Fitting a minibinder to a YdhG-like domain

How do you cover a patch of exposed aromatic rings while also satisfying the polar groups around it? That is the problem posed by this site on a YdhG-like domain-containing protein from Sphingobacteriaceae, where tryptophans and phenylalanines lie among amides, hydroxyls and positive charges. We will compare variants of a 64-residue minibinder, each against the best so far, called the working design. All structures and binding outcomes here come from computation, not measurement.

Target: MDKTNRWIEELDLLTQIIQEFPLEQTTKWGGPVFTYQNKNILSFAGFKNHFALWFFNGSHLTDPYQVLRATQGEKTKNLRQWRFTDRSEINSKQIAEYITEAIEVEKKGLKTVPGKKEYIPIPPSLSDQLDNDNVLKHAFEKLSPAKQNEYNEYIAEAKQSKTQATRIEKIIPNILQGYSLHEQYKKPKKV

Starting binder: SLKDRPLTALEIFGAGMEVLKRPPEEAKEYLKNYSDENVLDILIMVKDMDPDFEKEVVKALRQQ

Folding the sequences together gives this model.
């Protein structure tokens, strides 16, 4: 973050552009964060040699002017930034187009994606196995809730009971050793 | 616990900004709240935002 206030006028201009949209401004992490219905849409900050806009779901934007760059990192793959090195690069029409699209992307996500932070219950097939094997049950109960949820999701993902039974057989050694699903099976991917 | 679970994308972004607003020595102290894996994710974000500052933080982390 630039402590010299080099970009204060440019950041004020970005604020003026953003204020025309139905976004709530909050202050987090030493700068403004703009939200739509409690979802983070964008932020900005100044740095030594540039200032930038971040779009938290920027990977879903069409980027018609090809100004967005991805961050490096598997866990921030949806984050995009638009970097500026001079005031003349601020195009309010273009920025407004990106903000309009970002709000529309979020509106669509609010309709199709329920809250994702919910852990699922133990699948009946796994629960039955645990009730019939006290050693396994004890080992499973010692796992963190996050590790338990990884196993629950892995089993529940299978639609057929035969497949669930096969997956349960495969995870038993990991559970007995206190491992998470990822410590024995390679996660197929990052999304 | 921040030490025990992977950070979300928003948490990585926010932690990166918290590091960037501090002198390197204070950023080192802030990062002690995170596991080594989470620190790596945060530093990738810091490097993307300000690579020269990221080098200063890494240098401070390697000392002492």
């Amino acid at each position: 973050m630039d402590k010299t206030n080099r970009w204060i006028e440019e950041l004020d201009l970005l604020t003026q552009i953003i204020q025309e949209f139905p976004l709530e401004q909050t202050t987090k992490w030493g700068g403004p964060v703009f939200t739509y219905q409690n979802k983070n849409i964008l932020s900005f900050a100044g740095f030594k040699n540039h200032f930038a806009l971040w779009f938290f779901n920027g990977s879903h934007l069409t980027d018609p002017y090809q100004v967005l760059r991805a961050t490096q990192g598997e866990k921030t793959k949806n984050l995009r930034q638009w970097r500026f090195t001079d005031r003349s690069e601020i195009n309010s029409k273009q920025i407004a187009e990106y903000i309009t699209e970002a709000i529309e992307v979020e509106k669509k996500g609010l309709k199709t994606v329920p809250g994702k932070k919910e852990y699922i219950p133990i699948p009946p097939s796994l629960s039955d196995q645990l009730d019939n094997d006290n050693v396994l049950k004890h080992a499973f109960e010692k796992l963190s809730p996050a590790k338990q949820n990884e196993y629950n999701e892995y089993i529940a993902e299978a639609k057929q009971s035969k497949t669930q039974a096969t997956r349960i057989e495969k995870i038993i050694p990991n559970i007995l050793q206190g491992y998470s699903l990822h410590e024995q099976y390679k996660k197929p991917k990052k999304v | 616990s921040l030490k025990d679970r992977p950070l979300t994308a928003l948490e990585i972004f926010g932690a990166g900004m918290e590091v960037l607003k501090r002198p390197p020595e204070e950023a080192k102290e802030y990062l002690k709240n995170y596991s080594d894996e989470n620190v790596l994710d945060i530093l990738i974000m810091v490097k993307d935002m300000d690579p020269d500052f990221e080098k200063e933080v890494v240098k401070a982390l390697r000392q002492q």

The binder approaches with two helices. On helix 1, Phe13 rests against the target's Trp29, Trp54, Phe56 and Leu79, with Leu10 and Leu20 to either side. Helix 3 brings Met45 and Met49 to the interface, while its Asp41 and Asp48 form salt bridges with target Lys75 and Arg83.

If we make Leu20Tyr, do we lose predicted affinity?

Result: No, we gain it. Leucine touches target Phe47 and shares a backbone hydrogen bond with target Met1. Tyrosine keeps the Phe47 contact, engages target Lys3 through packing and a backbone hydrogen bond, and hydrogen-bonds to the backbone of target Lys48. A ring with a polar tip probably suits this mixed surface. Tyr20 joins the working design.

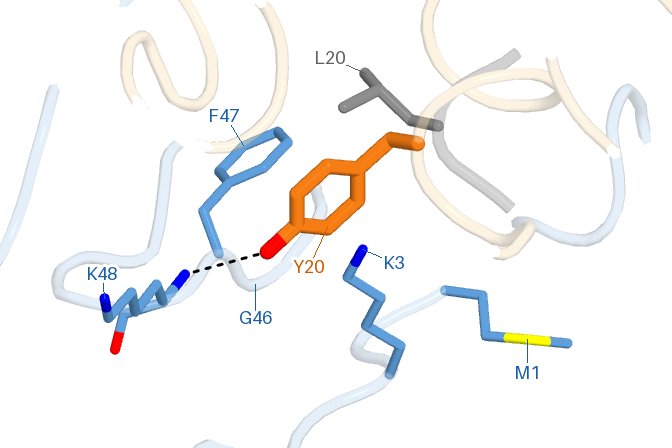
Leu20Tyr, with the old side chain gray, the new one orange, and target Met1, Lys3, Phe47 and Lys48 blue. The close-ups each come from a single predicted structure, whose polar contacts are dashed; the description keeps to bonds found in a majority of the models.

Would dropping Ile44Asp from the panel mean missing a better binder?

Result: No, it is predicted to bind about the same. On helix 3, isoleucine leans on target Gln72, whereas aspartate finds no lasting partner. Either that contact matters little, or a new salt bridge from binder Asp52 to target Lys48 compensates. Ile44 stays.

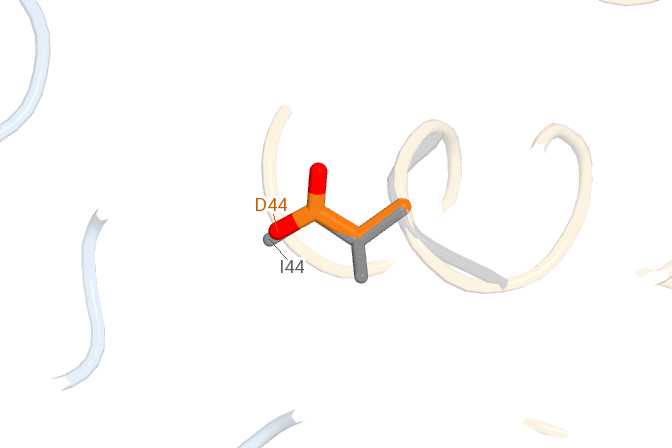
Ile44Asp, with the old binder laid onto the new pose and no target residue close enough to draw.

What is our best estimate for Tyr20Arg: does it strengthen, weaken or preserve binding?

Result: It weakens binding, by this prediction. Arginine still lies against target Phe47 and hydrogen-bonds to the backbone of target Gly46, but gives up tyrosine's contacts with target Lys3 and Lys48. A flexible, positive chain seems a poor substitute near these lysines.

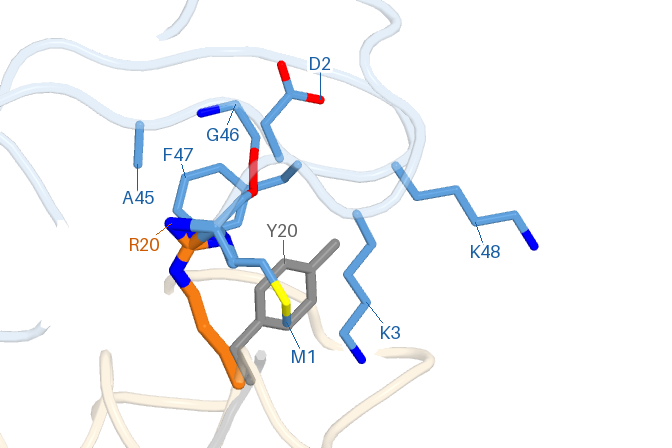
Tyr20Arg beside target Lys3, Gly46, Phe47 and Lys48.

How does Ile44His compare with the working design in predicted affinity?

Result: It matches closely. Histidine preserves the packing against target Gln72 and adds a hydrogen bond to its backbone. That bond may merely replace one to water, and the working design is unchanged.

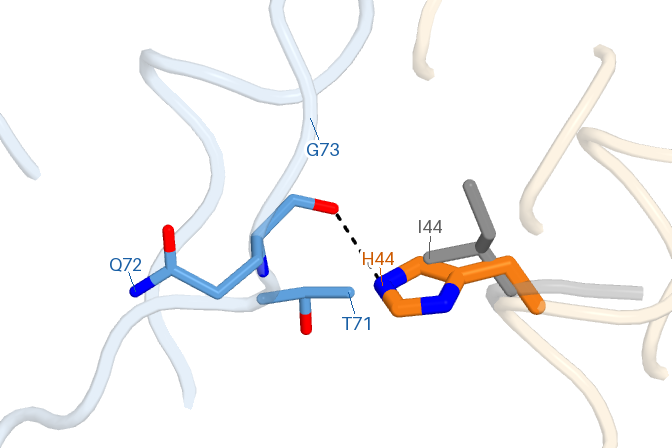
Ile44His beside target Thr71, Gln72 and Gly73.

Would Phe13Glu strengthen the binder's grip on the target?

Result: No, the predicted grip is far weaker. In the working design, phenylalanine sits against target Ser43, Trp54 and Phe56. Glutamate hydrogen-bonds to target Trp54 and Thr71, but the pose shifts and binder Ile12 and Ile44 lose their loop contacts. Placing a charge on this aromatic surface probably costs more than the hydrogen bonds repay.

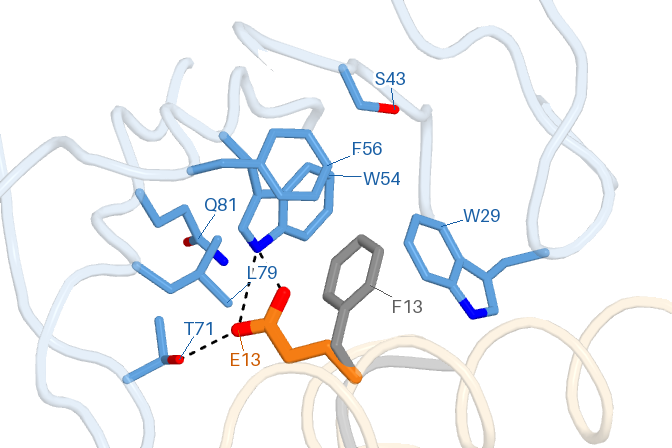
Phe13Glu among target Ser43, Trp54, Phe56, Thr71 and Leu79.

If we make Leu10Tyr, do we lose affinity?

Result: No, predicted affinity is kept. Leucine touches target Trp29 and Phe56, and tyrosine extends that reach to target Lys28, Val33 and Asn40. The wider footprint brings no clear benefit, which the contacts alone do not explain. The change is not kept.

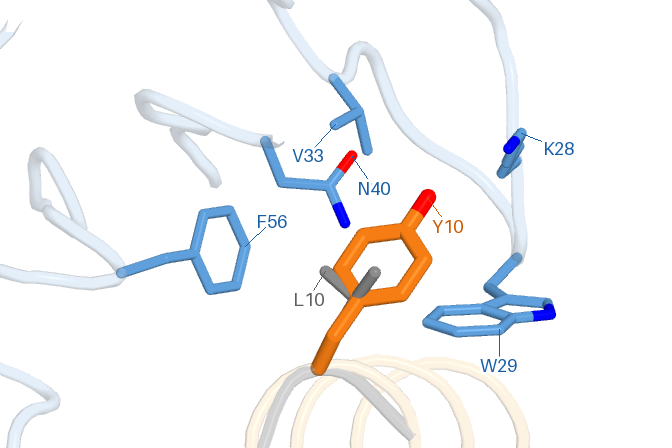
Leu10Tyr, with the old binder laid onto the new pose, near target Lys28, Trp29, Val33, Asn40 and Phe56.

Would we miss a better binder by leaving out Arg22Asp?

Result: No, predicted binding declines sharply. Arg22 sits in a binder loop and only grazes target Lys3, yet with aspartate the binder cannot be placed reliably on the target. So slight a contact does not account for so large a loss.

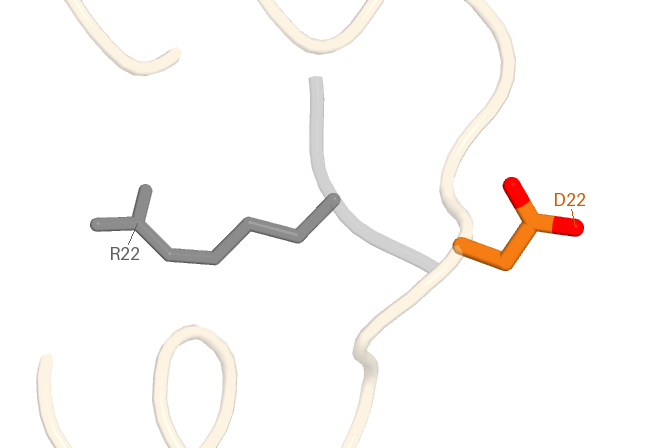
Arg22Asp laid onto the earlier design's pose, with no target residue close enough to draw.

Is Phe13Ser expected to strengthen, weaken or preserve binding?

Result: It weakens binding, by this estimate. Serine still reaches target Trp54 but loses the ring's contacts with target Ser43 and Phe56. Since no charge is introduced, the loss suggests that the ring's coverage is valuable in itself.

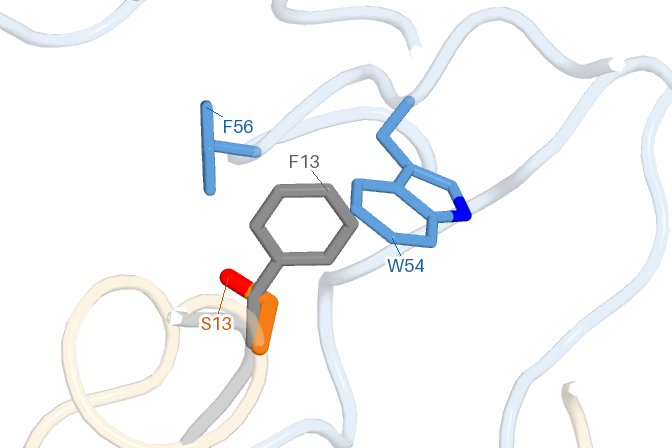
Phe13Ser, with the old binder laid onto the new pose, beside target Trp54 and Phe56.

How does the affinity of Tyr20Ile compare with that of the working design?

Result: It is predicted to fall short. Isoleucine touches target Met1 and Phe47 and retains the backbone hydrogen bond to target Lys3. It lacks tyrosine's packing against Lys3 and its bond to the target's Lys48 backbone, so a hydrophobic side chain alone appears insufficient.

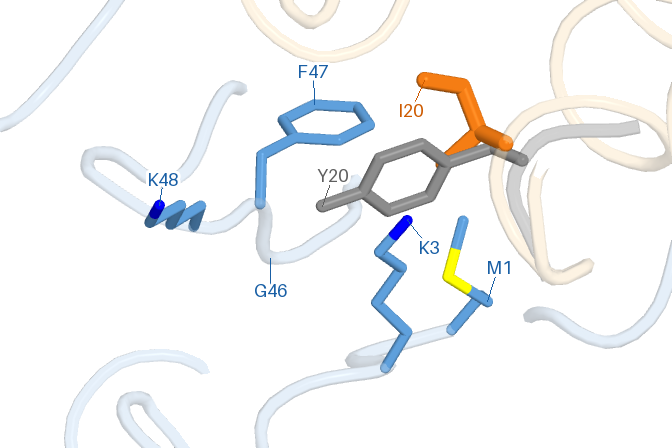
Tyr20Ile beside target Met1, Lys3, Phe47 and Lys48.

Would Asp48Tyr tighten the binder's hold?

Result: No, the modelled hold loosens. In the working design, this helix 3 aspartate forms salt bridges with target Arg69 and Arg83 and a hydrogen bond with target Gln81. Tyrosine trades these for contacts with target Gln72, while binder Met45 loses touch with target Thr71. The bulky ring may fit this polar corner poorly.

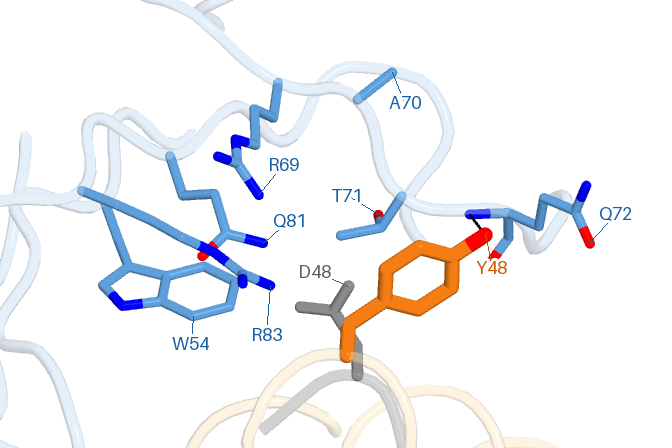
Asp48Tyr among target Arg69, Thr71, Gln72, Gln81 and Arg83.

Do we lose affinity if we make Phe13Tyr?

Result: No, computed affinity holds. The pose shifts, but the ring still covers target Ser43, Trp54 and Phe56, now also touching target Trp29 and hydrogen-bonding to Ser43. The ring seems to do the work, with little added by the hydroxyl. Phe13 stays.

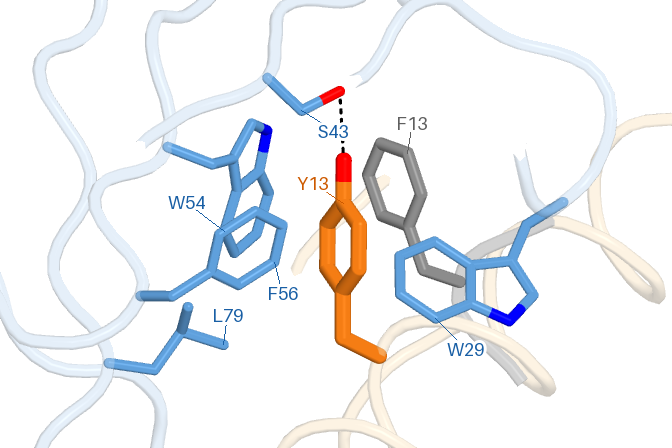
Phe13Tyr among target Trp29, Ser43, Trp54 and Phe56.

If we drop Asp48Gln, do we pass over a better binder?

Result: No, predicted binding is about the same. In a shifted pose, glutamine loses the salt bridges and picks up target Gln72, much as tyrosine does at this position. The charge therefore looks dispensable, and tyrosine's trouble is more plausibly its shape. We keep Asp48.

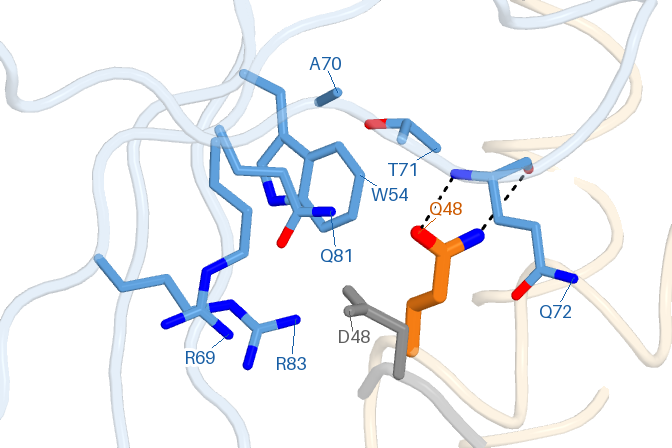
Asp48Gln among target Arg69, Thr71, Gln72, Gln81 and Arg83.

By our best estimate, does Asp41Tyr strengthen, weaken or preserve binding?

Result: It preserves predicted binding. On helix 3, the salt bridge to target Lys75 gives way to packing against that lysine and a hydrogen bond to target Glu74. Binder Asp52 also pairs with target Lys48. It looks like an even trade, and Asp41 remains.

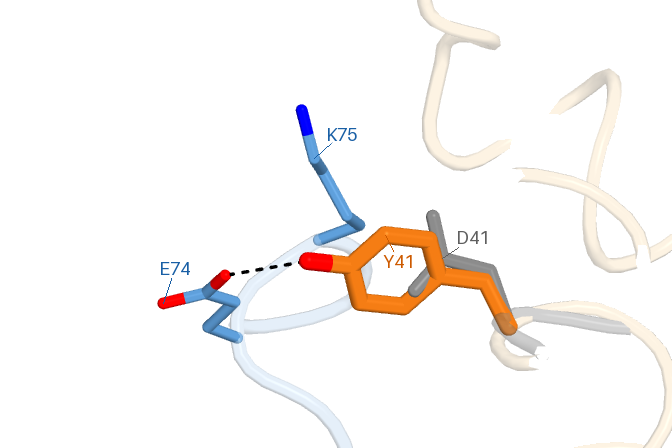
Asp41Tyr beside target Glu74 and Lys75.

Where does Arg22Glu stand against the working design in predicted affinity?

Result: It falls far short. As with aspartate, a glancing contact with target Lys3 gives way to a complex with no dependable pose. An acid here might disturb the binder's own loop or charge balance, but the contacts cannot tell us.

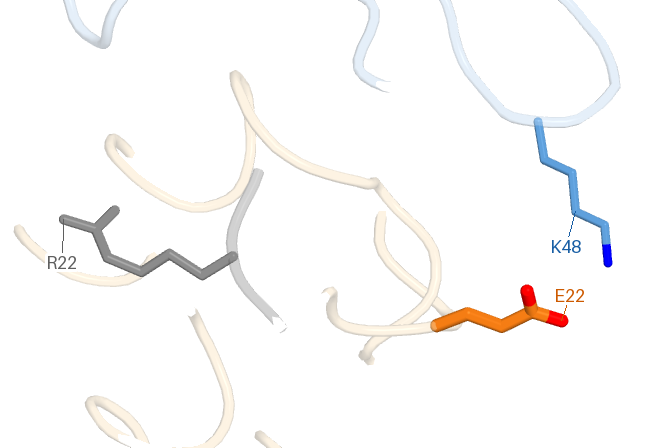
Arg22Glu laid onto the earlier design's pose, with target Lys48.

Would Leu10Gln strengthen how the binder grips the target?

Result: Yes, it strengthens predicted binding. Glutamine gives up leucine's contact with target Trp29, keeps target Phe56, and both touches and hydrogen-bonds to target Asn40. Elsewhere, binder Ala9 reaches target Leu79, and binder Tyr20 and Lys21 reach target Met1. Tyrosine at position 10 touches Asn40 without benefit, so the amide pairing may be what counts. Gln10 joins the working design.

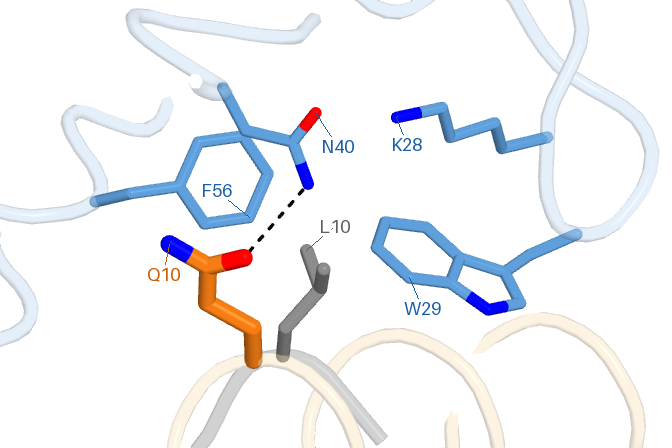
Leu10Gln beside target Lys28, Trp29, Asn40 and Phe56.

If we make Phe13Tyr with Gln10 in place, do we lose affinity?

Result: No, predicted affinity is again kept. Tyrosine covers target Trp29, Trp54 and Phe56 as phenylalanine does, though it now misses target Ser43. Either ring appears to serve, and Phe13 stays.

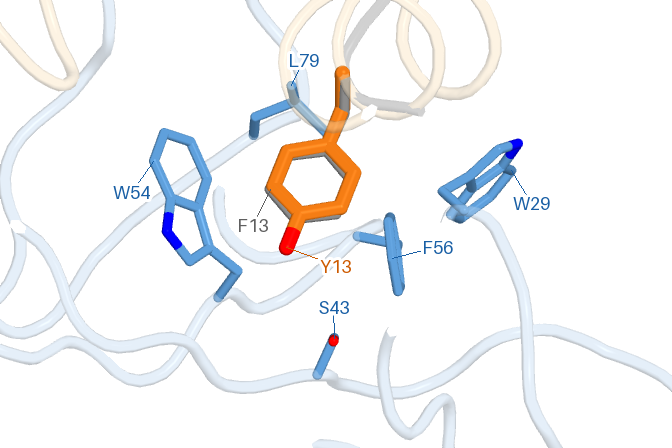
Phe13Tyr with target Trp29, Ser43, Trp54, Phe56 and Leu79.

Would setting Asp41Thr aside cost us a better binder?

Result: No, it is expected to bind about the same. Threonine loses the salt bridge to target Lys75 but still rests against it. Together with the tyrosine variant, this suggests the charge pair contributes little. The change is not carried forward.

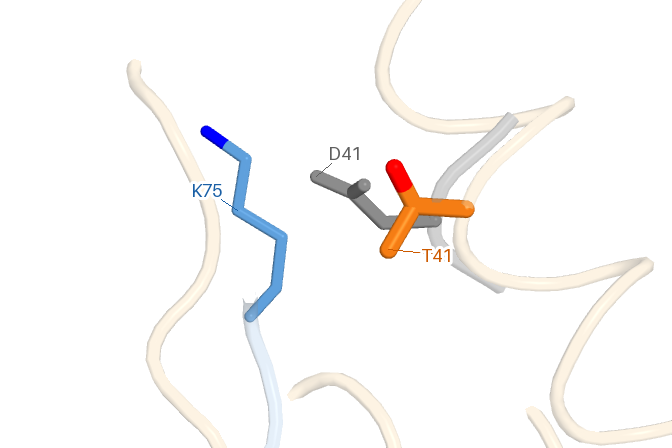
Asp41Thr beside target Lys75.

The best design overall is Leu10Gln/Leu20Tyr, which ranks far above the start in predicted binding and has a confidently modelled interface.

Final binder: SLKDRPLTAQEIFGAGMEVYKRPPEEAKEYLKNYSDENVLDILIMVKDMDPDFEKEVVKALRQQ

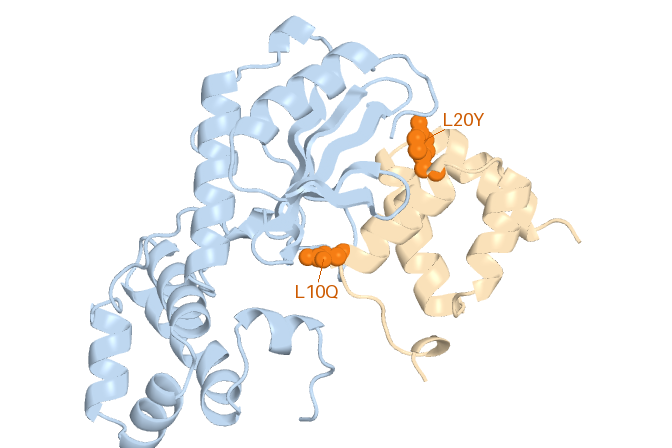
The final complex, with the target pale blue, the binder pale orange, and the changed side chains Gln10 and Tyr20 as orange spheres.

So what does this target want? The predictions favor an interface carried by helix 1, with phenylalanine or tyrosine at binder position 13 covering target Trp54 and Phe56. To one side, they favor tyrosine at position 20 against target Phe47 and the target's first few residues. To the other, they favor glutamine at position 10, hydrogen-bonded to target Asn40.

Helix 3 is more permissive. Binder position 41 accepts aspartate, tyrosine or threonine, position 44 accepts isoleucine, aspartate or histidine, and position 48 accepts a modestly sized polar residue, aspartate or glutamine. Binder Met17, Met45 and Met49 also touch the aromatic patch, though their importance is untested.

The predictions argue against serine and especially glutamate at binder position 13, arginine or an aliphatic residue at 20, and tyrosine at 48. They also strongly disfavor an acid in place of binder Arg22, even though that residue hardly meets the target.